# Designing a minibinder against HigB, change by change

The binder covers a patch of HigB made of several strands, the loops beside them and the C-terminal tail, where hydrophobic side chains mingle with lysines and arginines. HigB is a bacterial mRNA interferase, and the binder is a helical protein of 87 residues.

Target sequence: MRIIKAATIREMAHDHPRAEMALVRWLRISKAARWRHLAEVRTAFRAADEVKVASGRTVVVFNIGGNKNRLIAAIHYNMGKLYVLGFMSHREYSLDRWKESL

Starting binder: PIEELLQSDNVDDVIEFFNALLRRAKSEKTKHRIKWHLALARAVKAALEDGEEFDPSDFYAEMRTEGSDLLRKIERAEANGEAPDDQ

Co-folded model of the target and the binder:
């Protein structure tokens, strides 16, 4: 997948140093993948889940560093593109505030 | 005119365009559509600032289409004096 916002991943690793190895792994696998649907995403990232946001669009949420952090992505399967829209702690994710800006 | 912001293939102009639409939108559904495109545009801006090697031309084409559709919807609502149906 073409990953849009790769620089944000480096910044996220800086702000979340314990998640750095998991973020690097996520980036490597995602860049190499050619996912066509969620089932293929789940072969690489079993806990990946689809979530509907306020715009009515659907994002894919990844667990990073076990259950500690969440990465929010918009995946354009037909174009092979993945936008990184957010990265947050599990606690912040559970507040659902991030859904309102999407 | 605001539409010229979408013609420059400049991500800052795209963000300015959608922010201008957000200030004019009245319905929550239309506001959320605008916020979605702003989120995508901010991701593209971050990648370009860090010197990421990607071609944003398909992104700009998408924003021209989506931006024009949203602008027409907002202009129609303004001419009618109330928020349109958010279908």
């Amino acid at each position: 997948m073409r990953i849009i916002k790769a620089a944000t991943i480096r910044e996220m690793a800086h702000d979340h140093p314990r998640a750095e190895m998991a973020l690097v792994r996520w980036l490597r696998i995602s860049k190499a993948a050619r996912w066509r649907h969620l089932a293929e995403v789940r072969t690489a990232f079993r806990a990946a889940d689809e979530v509907k946001v306020a715009s009515g669009r659907t994002v894919v949420v990844f667990n990073i560093g076990g259950n500690k952090n969440r990465l929010i992505a918009a995946i354009h399967y037909n174009m092979g593109k993945l936008y990184v829209l957010g990265f947050m702690s599990h606690r912040e994710y559970s507040l659902d505030r991030w859904k309102e800006s999407l | 005119p605001i539409e010229e912001l979408l013609q420059s293939d400049n991500v800052d102009d795209v963000i300015e365009f959608f922010n201008a639409l957000l200030r004019r939108a009245k319905s929550e559904k239309t506001k959320h559509r605008i916020k979605w495109h702003l989120a995508l545009a901010r991701a593209v801006k971050a990648a370009l600032e860090d010197g990421e090697e990607f071609d944003p031309s398909d992104f700009y084409a998408e924003m021209r289409t989506e931006g024009s559709d949203l602008l027409r919807k907002i202009e129609r609502a303004e001419a009618n004096g109330e928020a349109p149906d958010d279908q």

All structures and binding effects here are computed, and none is measured. Each step alters the parent, the best design so far, which stays in place unless a variant beats it.

## Step 1: A47S and E52R

Problem: Binder A47 grazes target I4 and K5, while E52 brushes target A6 and A7. What do a hydroxyl and a charge reversal do?

Solution: The modelled interaction gets much weaker. S47 rests on target K5, but R52 lands near target K31, where like charges probably repel.

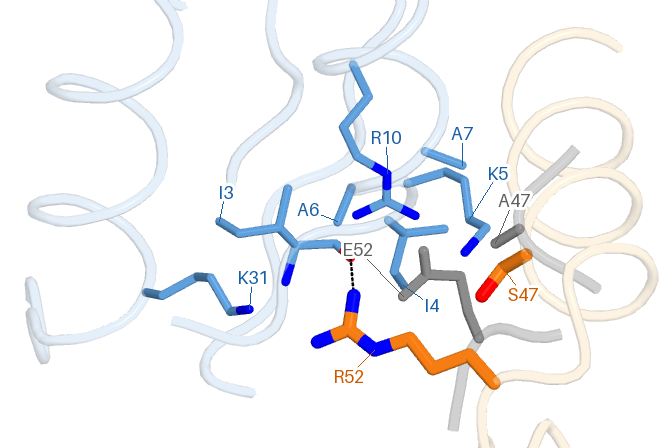
A47S and E52R near target K5, A6 and K31, with old side chains gray, new ones orange and target residues blue. Dashes in these pictures mark polar contacts in a single prediction; the description keeps to bonds found in a majority of the models.

## Step 2: K35S and L40V

Problem: Binder K35 skims target E100 and S101, and L40 lies against target Y83. How do shorter side chains fare?

Solution: They are expected to hurt badly, and the binder has no reliable placement. Valine may fall short of the tyrosine, though either change could be responsible.

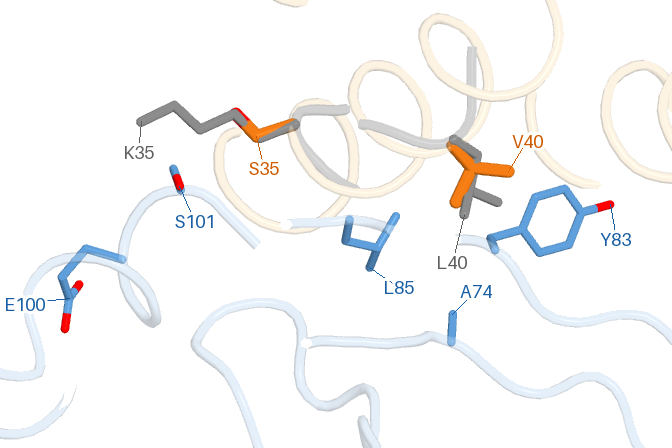
K35S and L40V near target Y83, E100 and S101.

## Step 3: D50N

Problem: Binder D50 touches target A7 and sits near the like charge of target E11. What follows from neutralizing it?

Solution: The variant comes out behind in the prediction. N50 keeps the A7 contact and sheds the repulsion, so the contacts leave this loss unexplained.

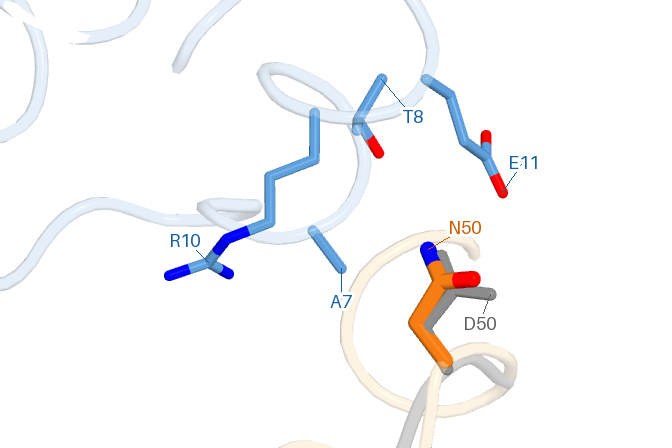
D50N beside target A7 and E11.

## Step 4: P1N and A83E

Problem: Binder P1 and A83 are loop residues without lasting target contacts. Do polar replacements matter?

Solution: Predicted affinity holds roughly level, probably because neither new residue engages HigB. The parent stays.

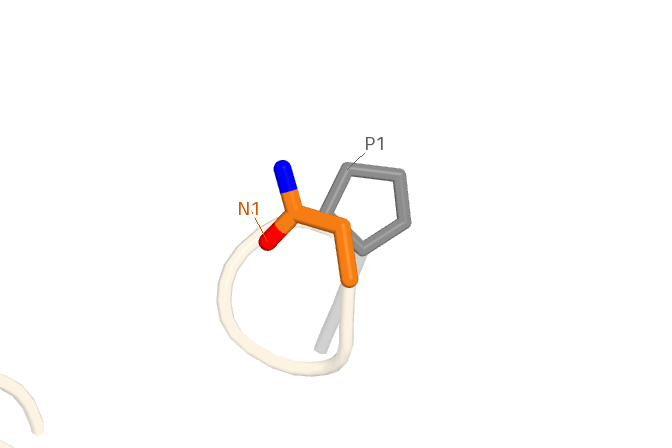
P1N, with no target residue close enough to draw.

## Step 5: E52R and E62S

Problem: Binder E52 brushes target A6 and A7, and E62 grazes target H76. What happens without both acids?

Solution: The pair is expected to reduce affinity sharply, and no dependable pose emerges. Arginine at 52 is now suspect twice over, though never tested alone.

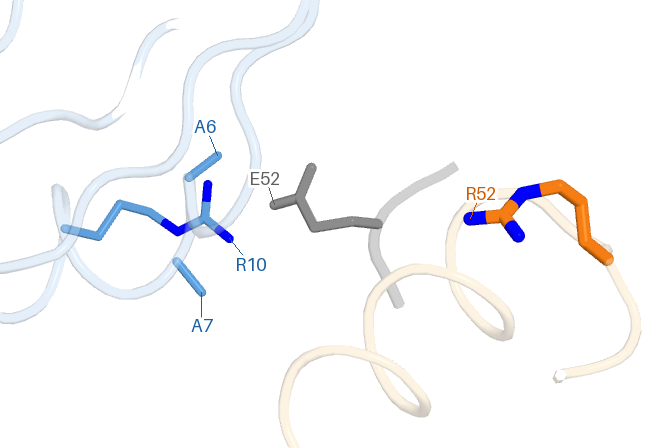
E52R, laid onto the earlier pose, near target A6, A7 and R10.

## Step 6: A43V and E62M

Problem: Binder A43, in helix 3, touches target K5, while E62, in helix 4, only grazes target H76. What do larger nonpolar residues do?

Solution: The modelled interaction gets stronger, and this variant becomes the parent. V43 meets target I4 and Y83, M62 settles against H76, and binder V44 also reaches Y83. Fuller hydrophobic packing is the likely reason, though the credit belongs to the pair.

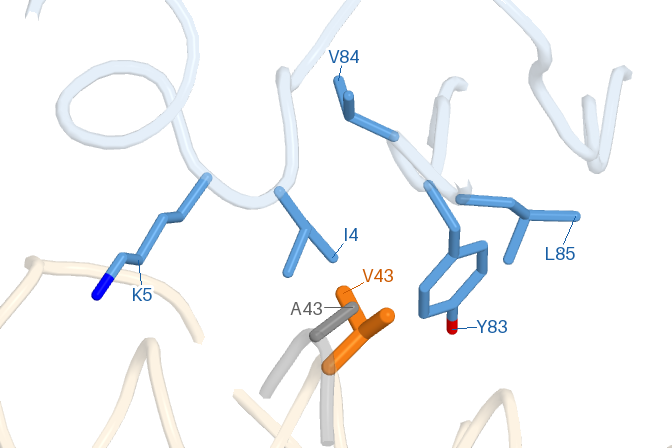
A43V among target I4, K5 and Y83.

## Step 7: W36I and M62Y

Problem: Binder W36 nestles among target V53, S55, R57, V59, A74, L85 and L102, and M62 leans on target H76. How do isoleucine and tyrosine compare?

Solution: They are expected to hurt. Y62 still meets H76, but I36 retains only R57, suggesting that it cannot fill the largely hydrophobic pocket.

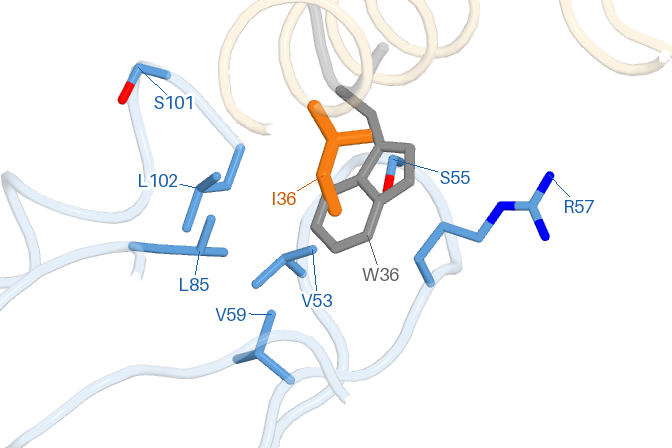
W36I among target V53, R57, V59, L85 and L102.

## Step 8: H32Y and F54E

Problem: Binder H32 touches target A54, and loop residue F54 covers target R2 and I4. What comes of gaining one ring's bulk and losing another's?

Solution: The prediction barely moves, so the parent stays. Y32 extends to target S55, E100 and L102, while E54 hardly reaches R2. A gain and a loss may cancel.

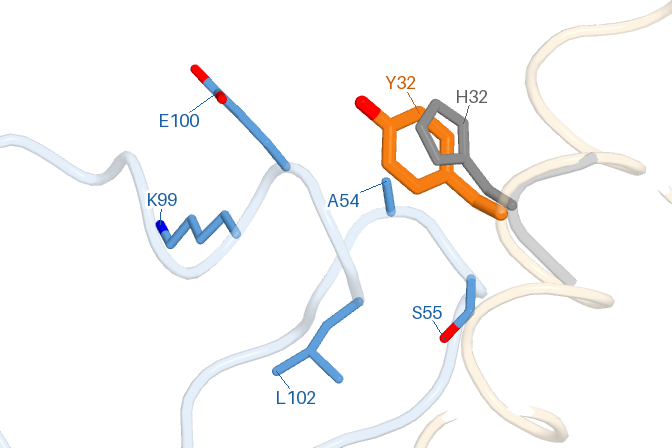
H32Y near target A54, S55, E100 and L102.

## Step 9: D50N

Problem: In this parent, binder D50 forms a salt bridge with target K5 and still lies near target E11. How does the amide fare here?

Solution: It comes out ahead in the prediction and is carried forward. N50 hydrogen-bonds to the backbone of target A6, and binder E52 takes over the K5 bridge. The contrast with step 3 suggests that the packing altered in step 6 lets asparagine find this bond.

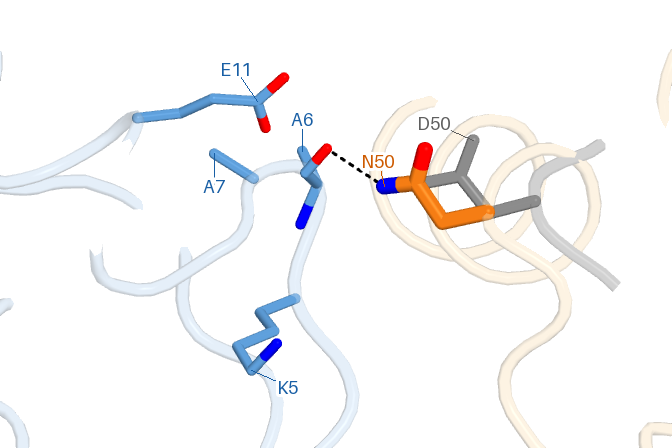
D50N beside target K5, A6 and E11.

## Step 10: F59I

Problem: Binder F59, in helix 4, lightly touches target K81 and Y83. Can a branched side chain replace the ring?

Solution: Modelled binding gets far weaker. I59 contacts Y83, but binder V44 leaves that residue and N50 loses its backbone bond. The ring may brace the surrounding helices.

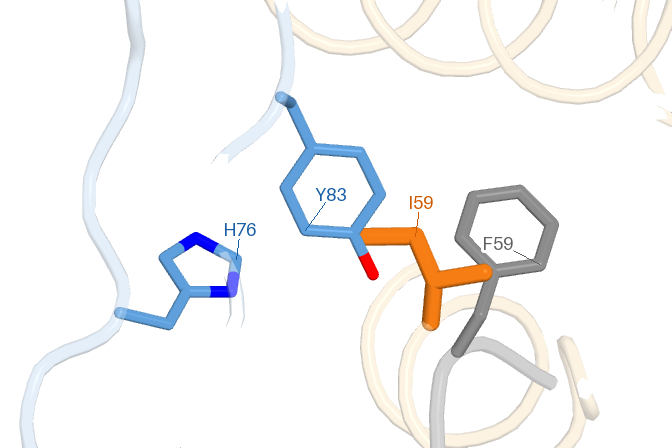
F59I near target H76 and Y83.

## Step 11: V43W and E53W

Problem: Binder V43 sits against target I4 and K5, and the backbone of E53 hydrogen-bonds to target R2. What do two tryptophans bring?

Solution: The variant falls far behind in the prediction, with no trustworthy pose. Tryptophan may overcrowd the space at 43, although position 53 could contribute.

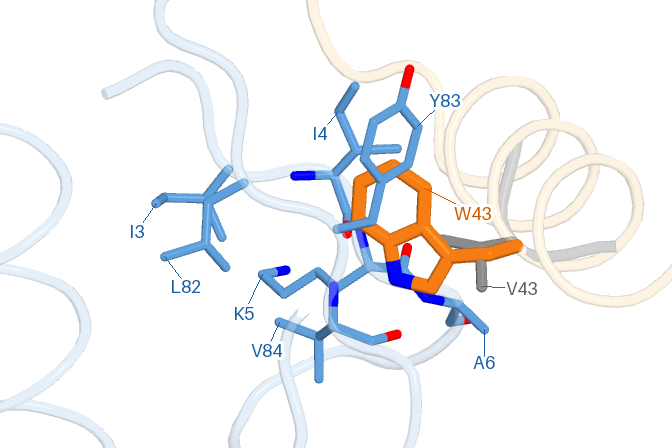
V43W, laid onto the earlier pose, near target I4, K5 and Y83.

## Step 12: D58N

Problem: Binder D58 touches target M79 and forms a salt bridge with target K81. What does an uncharged residue of similar shape do?

Solution: It is expected to reduce affinity greatly. N58 keeps M79 but loses the bridge, and binder N50's backbone bond disappears too. The negative charge probably anchors helix 4.

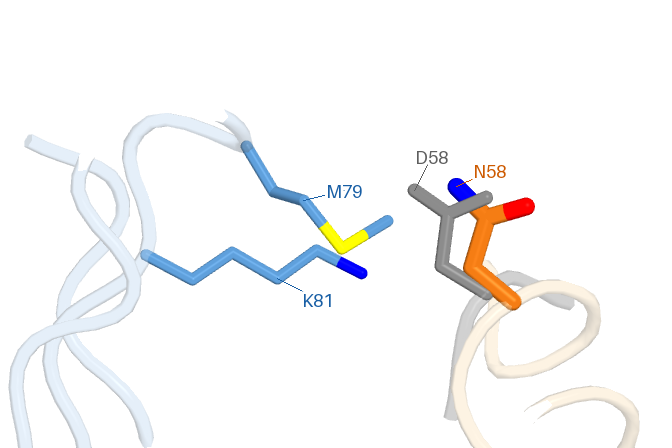
D58N beside target M79 and K81.

## Step 13: W36L and A39Y

Problem: Binder W36 fills the pocket around target V59 and L85, while A39 skims target S101 and L102. Can bulk move one helical turn along?

Solution: The modelled interaction gets much weaker, and the binder's placement becomes uncertain. Leucine probably underfills the pocket, as isoleucine seems to, and tyrosine may add crowding.

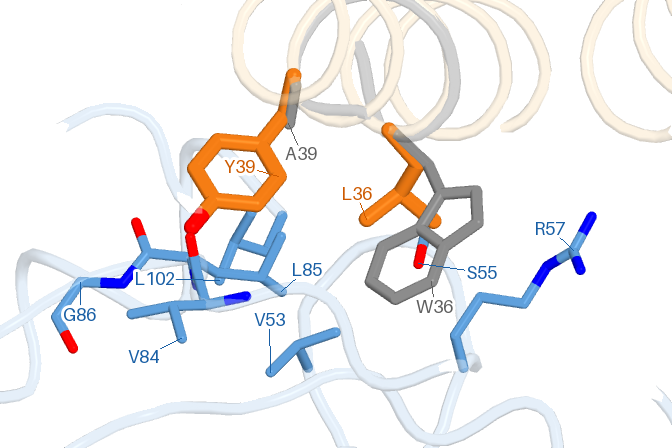
W36L and A39Y, laid onto the earlier pose, near target V53, L85 and L102.

## Step 14: A79E and P84D

Problem: Binder A79 and P84, near its C-terminus, make no persistent target contact. Does extra negative charge there register?

Solution: Expected affinity is essentially unchanged, and the parent stays. Both acids seem too remote to matter.

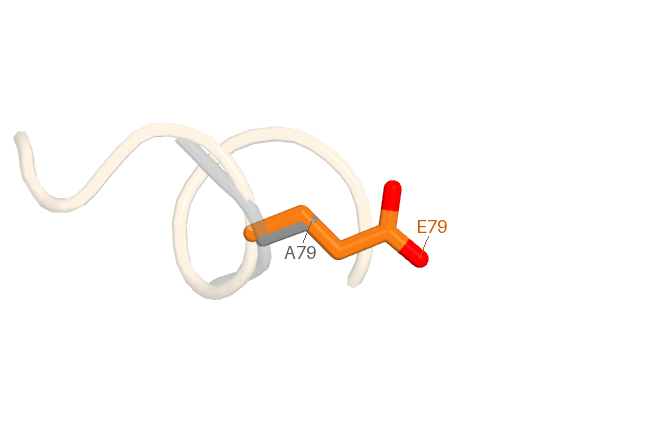
A79E, with no target residue close enough to draw.

## Step 15: M62E

Problem: Binder M62 rests on target H76. What happens when the original glutamate returns?

Solution: The prediction is about even, so methionine stays. E62 only brushes target H76 and K81. This tolerance hints that A43V supplies most of the gain in step 6.

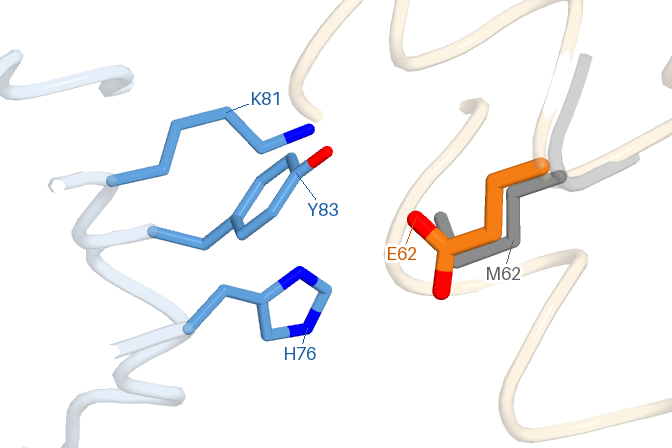
M62E near target H76, K81 and Y83.

## Step 16: V43H

Problem: Binder V43 lies against target I4 and K5. How does a polar ring suit this spot?

Solution: It is expected to hurt severely, leaving no convincing pose. Histidine is probably too large or too polar for so close a fit.

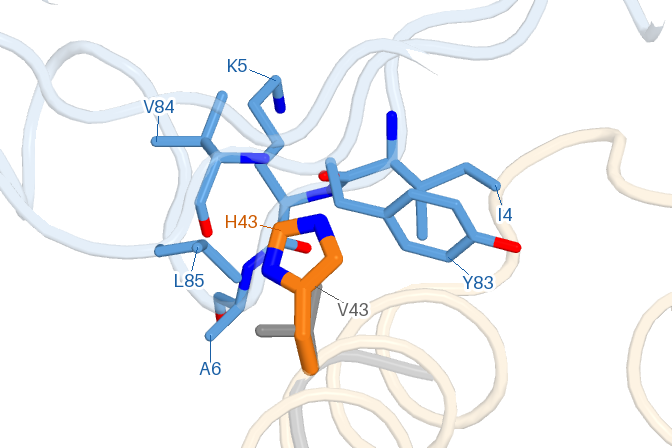
V43H, laid onto the earlier pose, near target I4, K5 and Y83.

## Step 17: E52L and E53Q

Problem: Binder E52 forms a salt bridge with target K5, and E53 bonds through its backbone to target R2. How does the loop fare without these charges?

Solution: It comes out far behind in the prediction, without a settled binding position. Acids plausibly suit this basic edge of HigB, though the two changes cannot be separated.

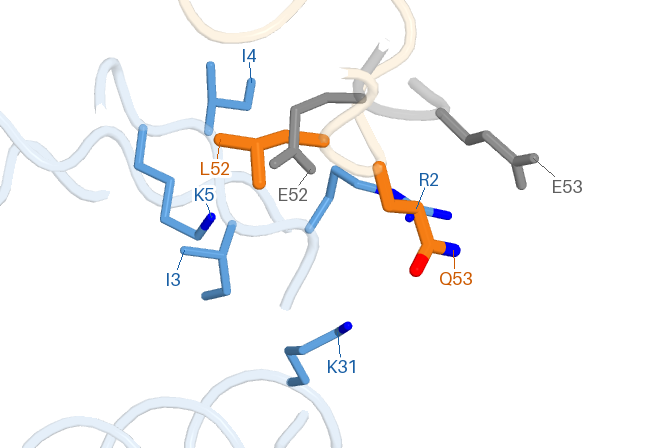
E52L and E53Q, laid onto the earlier pose, near target R2, K5 and K31.

## Step 18: A46E and P56L

Problem: Binder A46 touches target A6, while loop residue P56 has no regular target partner. What do longer side chains do?

Solution: They are expected to enhance affinity, giving a new parent. E46 keeps the A6 contact, L56 grazes target I4 and K81, and binder F59 settles onto target Y83, although E52 loses its salt bridge. Replacing proline may let the loop and helix 4 sit more closely, but neither change is isolated.

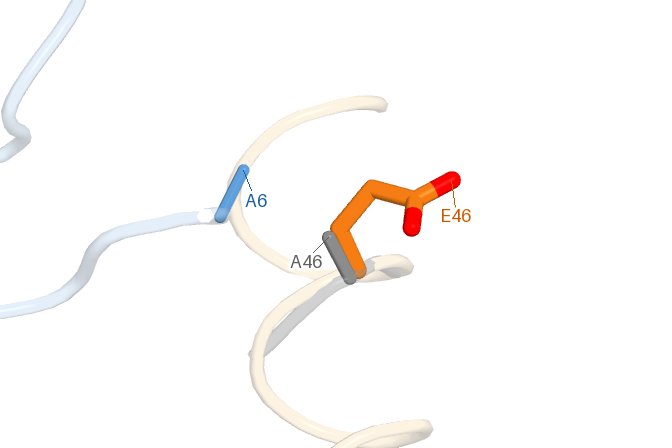
A46E beside target A6.

## Step 19: V43T and E46H

Problem: Binder V43 meets target I4 and K5, and E46 touches target A6. What do threonine and histidine offer?

Solution: The modelled interaction gets much weaker. T43 adds target Y83 and H46 bonds to the A6 backbone, while binder N50 loses its bond there. Burying a hydroxyl in hydrophobic surroundings may be costly, or histidine may displace the asparagine.

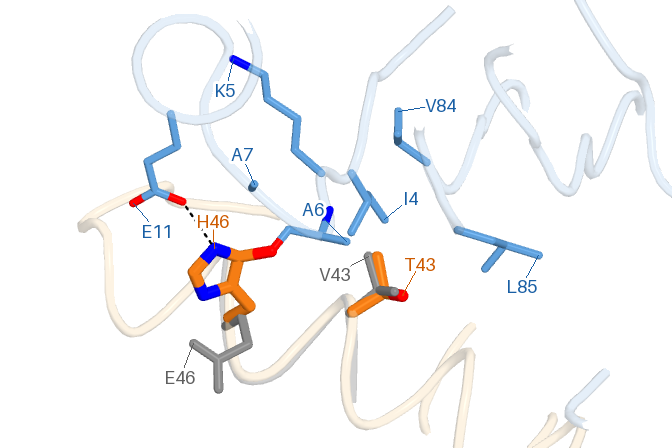
V43T and E46H near target I4, K5 and A6.

## What HigB wants from a binder

The best design comes from step 18 and carries A43V, A46E, D50N, P56L and E62M. It comes out far ahead of the start in the prediction, with a confidently modelled interface.

Final binder: PIEELLQSDNVDDVIEFFNALLRRAKSEKTKHRIKWHLALARVVKEALENGEEFDLSDFYAMMRTEGSDLLRKIERAEANGEAPDDQ

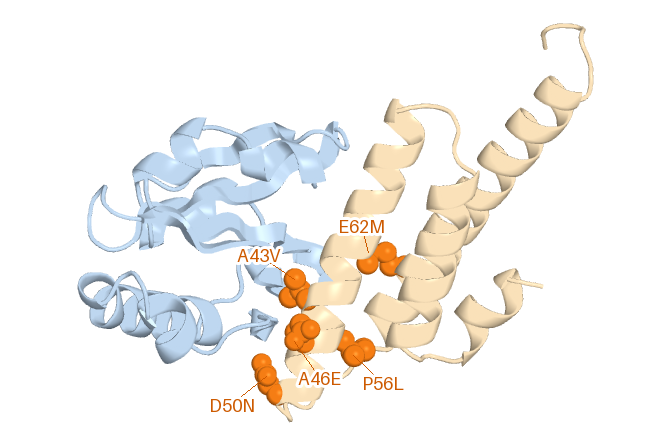
The final complex, with the target pale blue, the binder pale orange and side chains that differ from the start as orange spheres.

Along binder helix 3, the predictions favor tryptophan at 36 in the pocket around target V59 and L85, nonpolar L40 and V44 against target Y83, and compact valine at 43 against target I4 and K5. Given that packing, they favor asparagine at 50 for the backbone of target A6.

In helix 4, they favor aspartate at 58 opposite target K81 and phenylalanine at 59 beside target Y83. Binder E46 and L56 are favored as a pair, while position 62 accepts methionine or glutamate.

The predictions argue against shrinking binder residue 36, placing bulky or polar residues at 43, neutralizing 58, and probably removing the loop acids at 52 and 53. The changes tried away from the interface make little computed difference.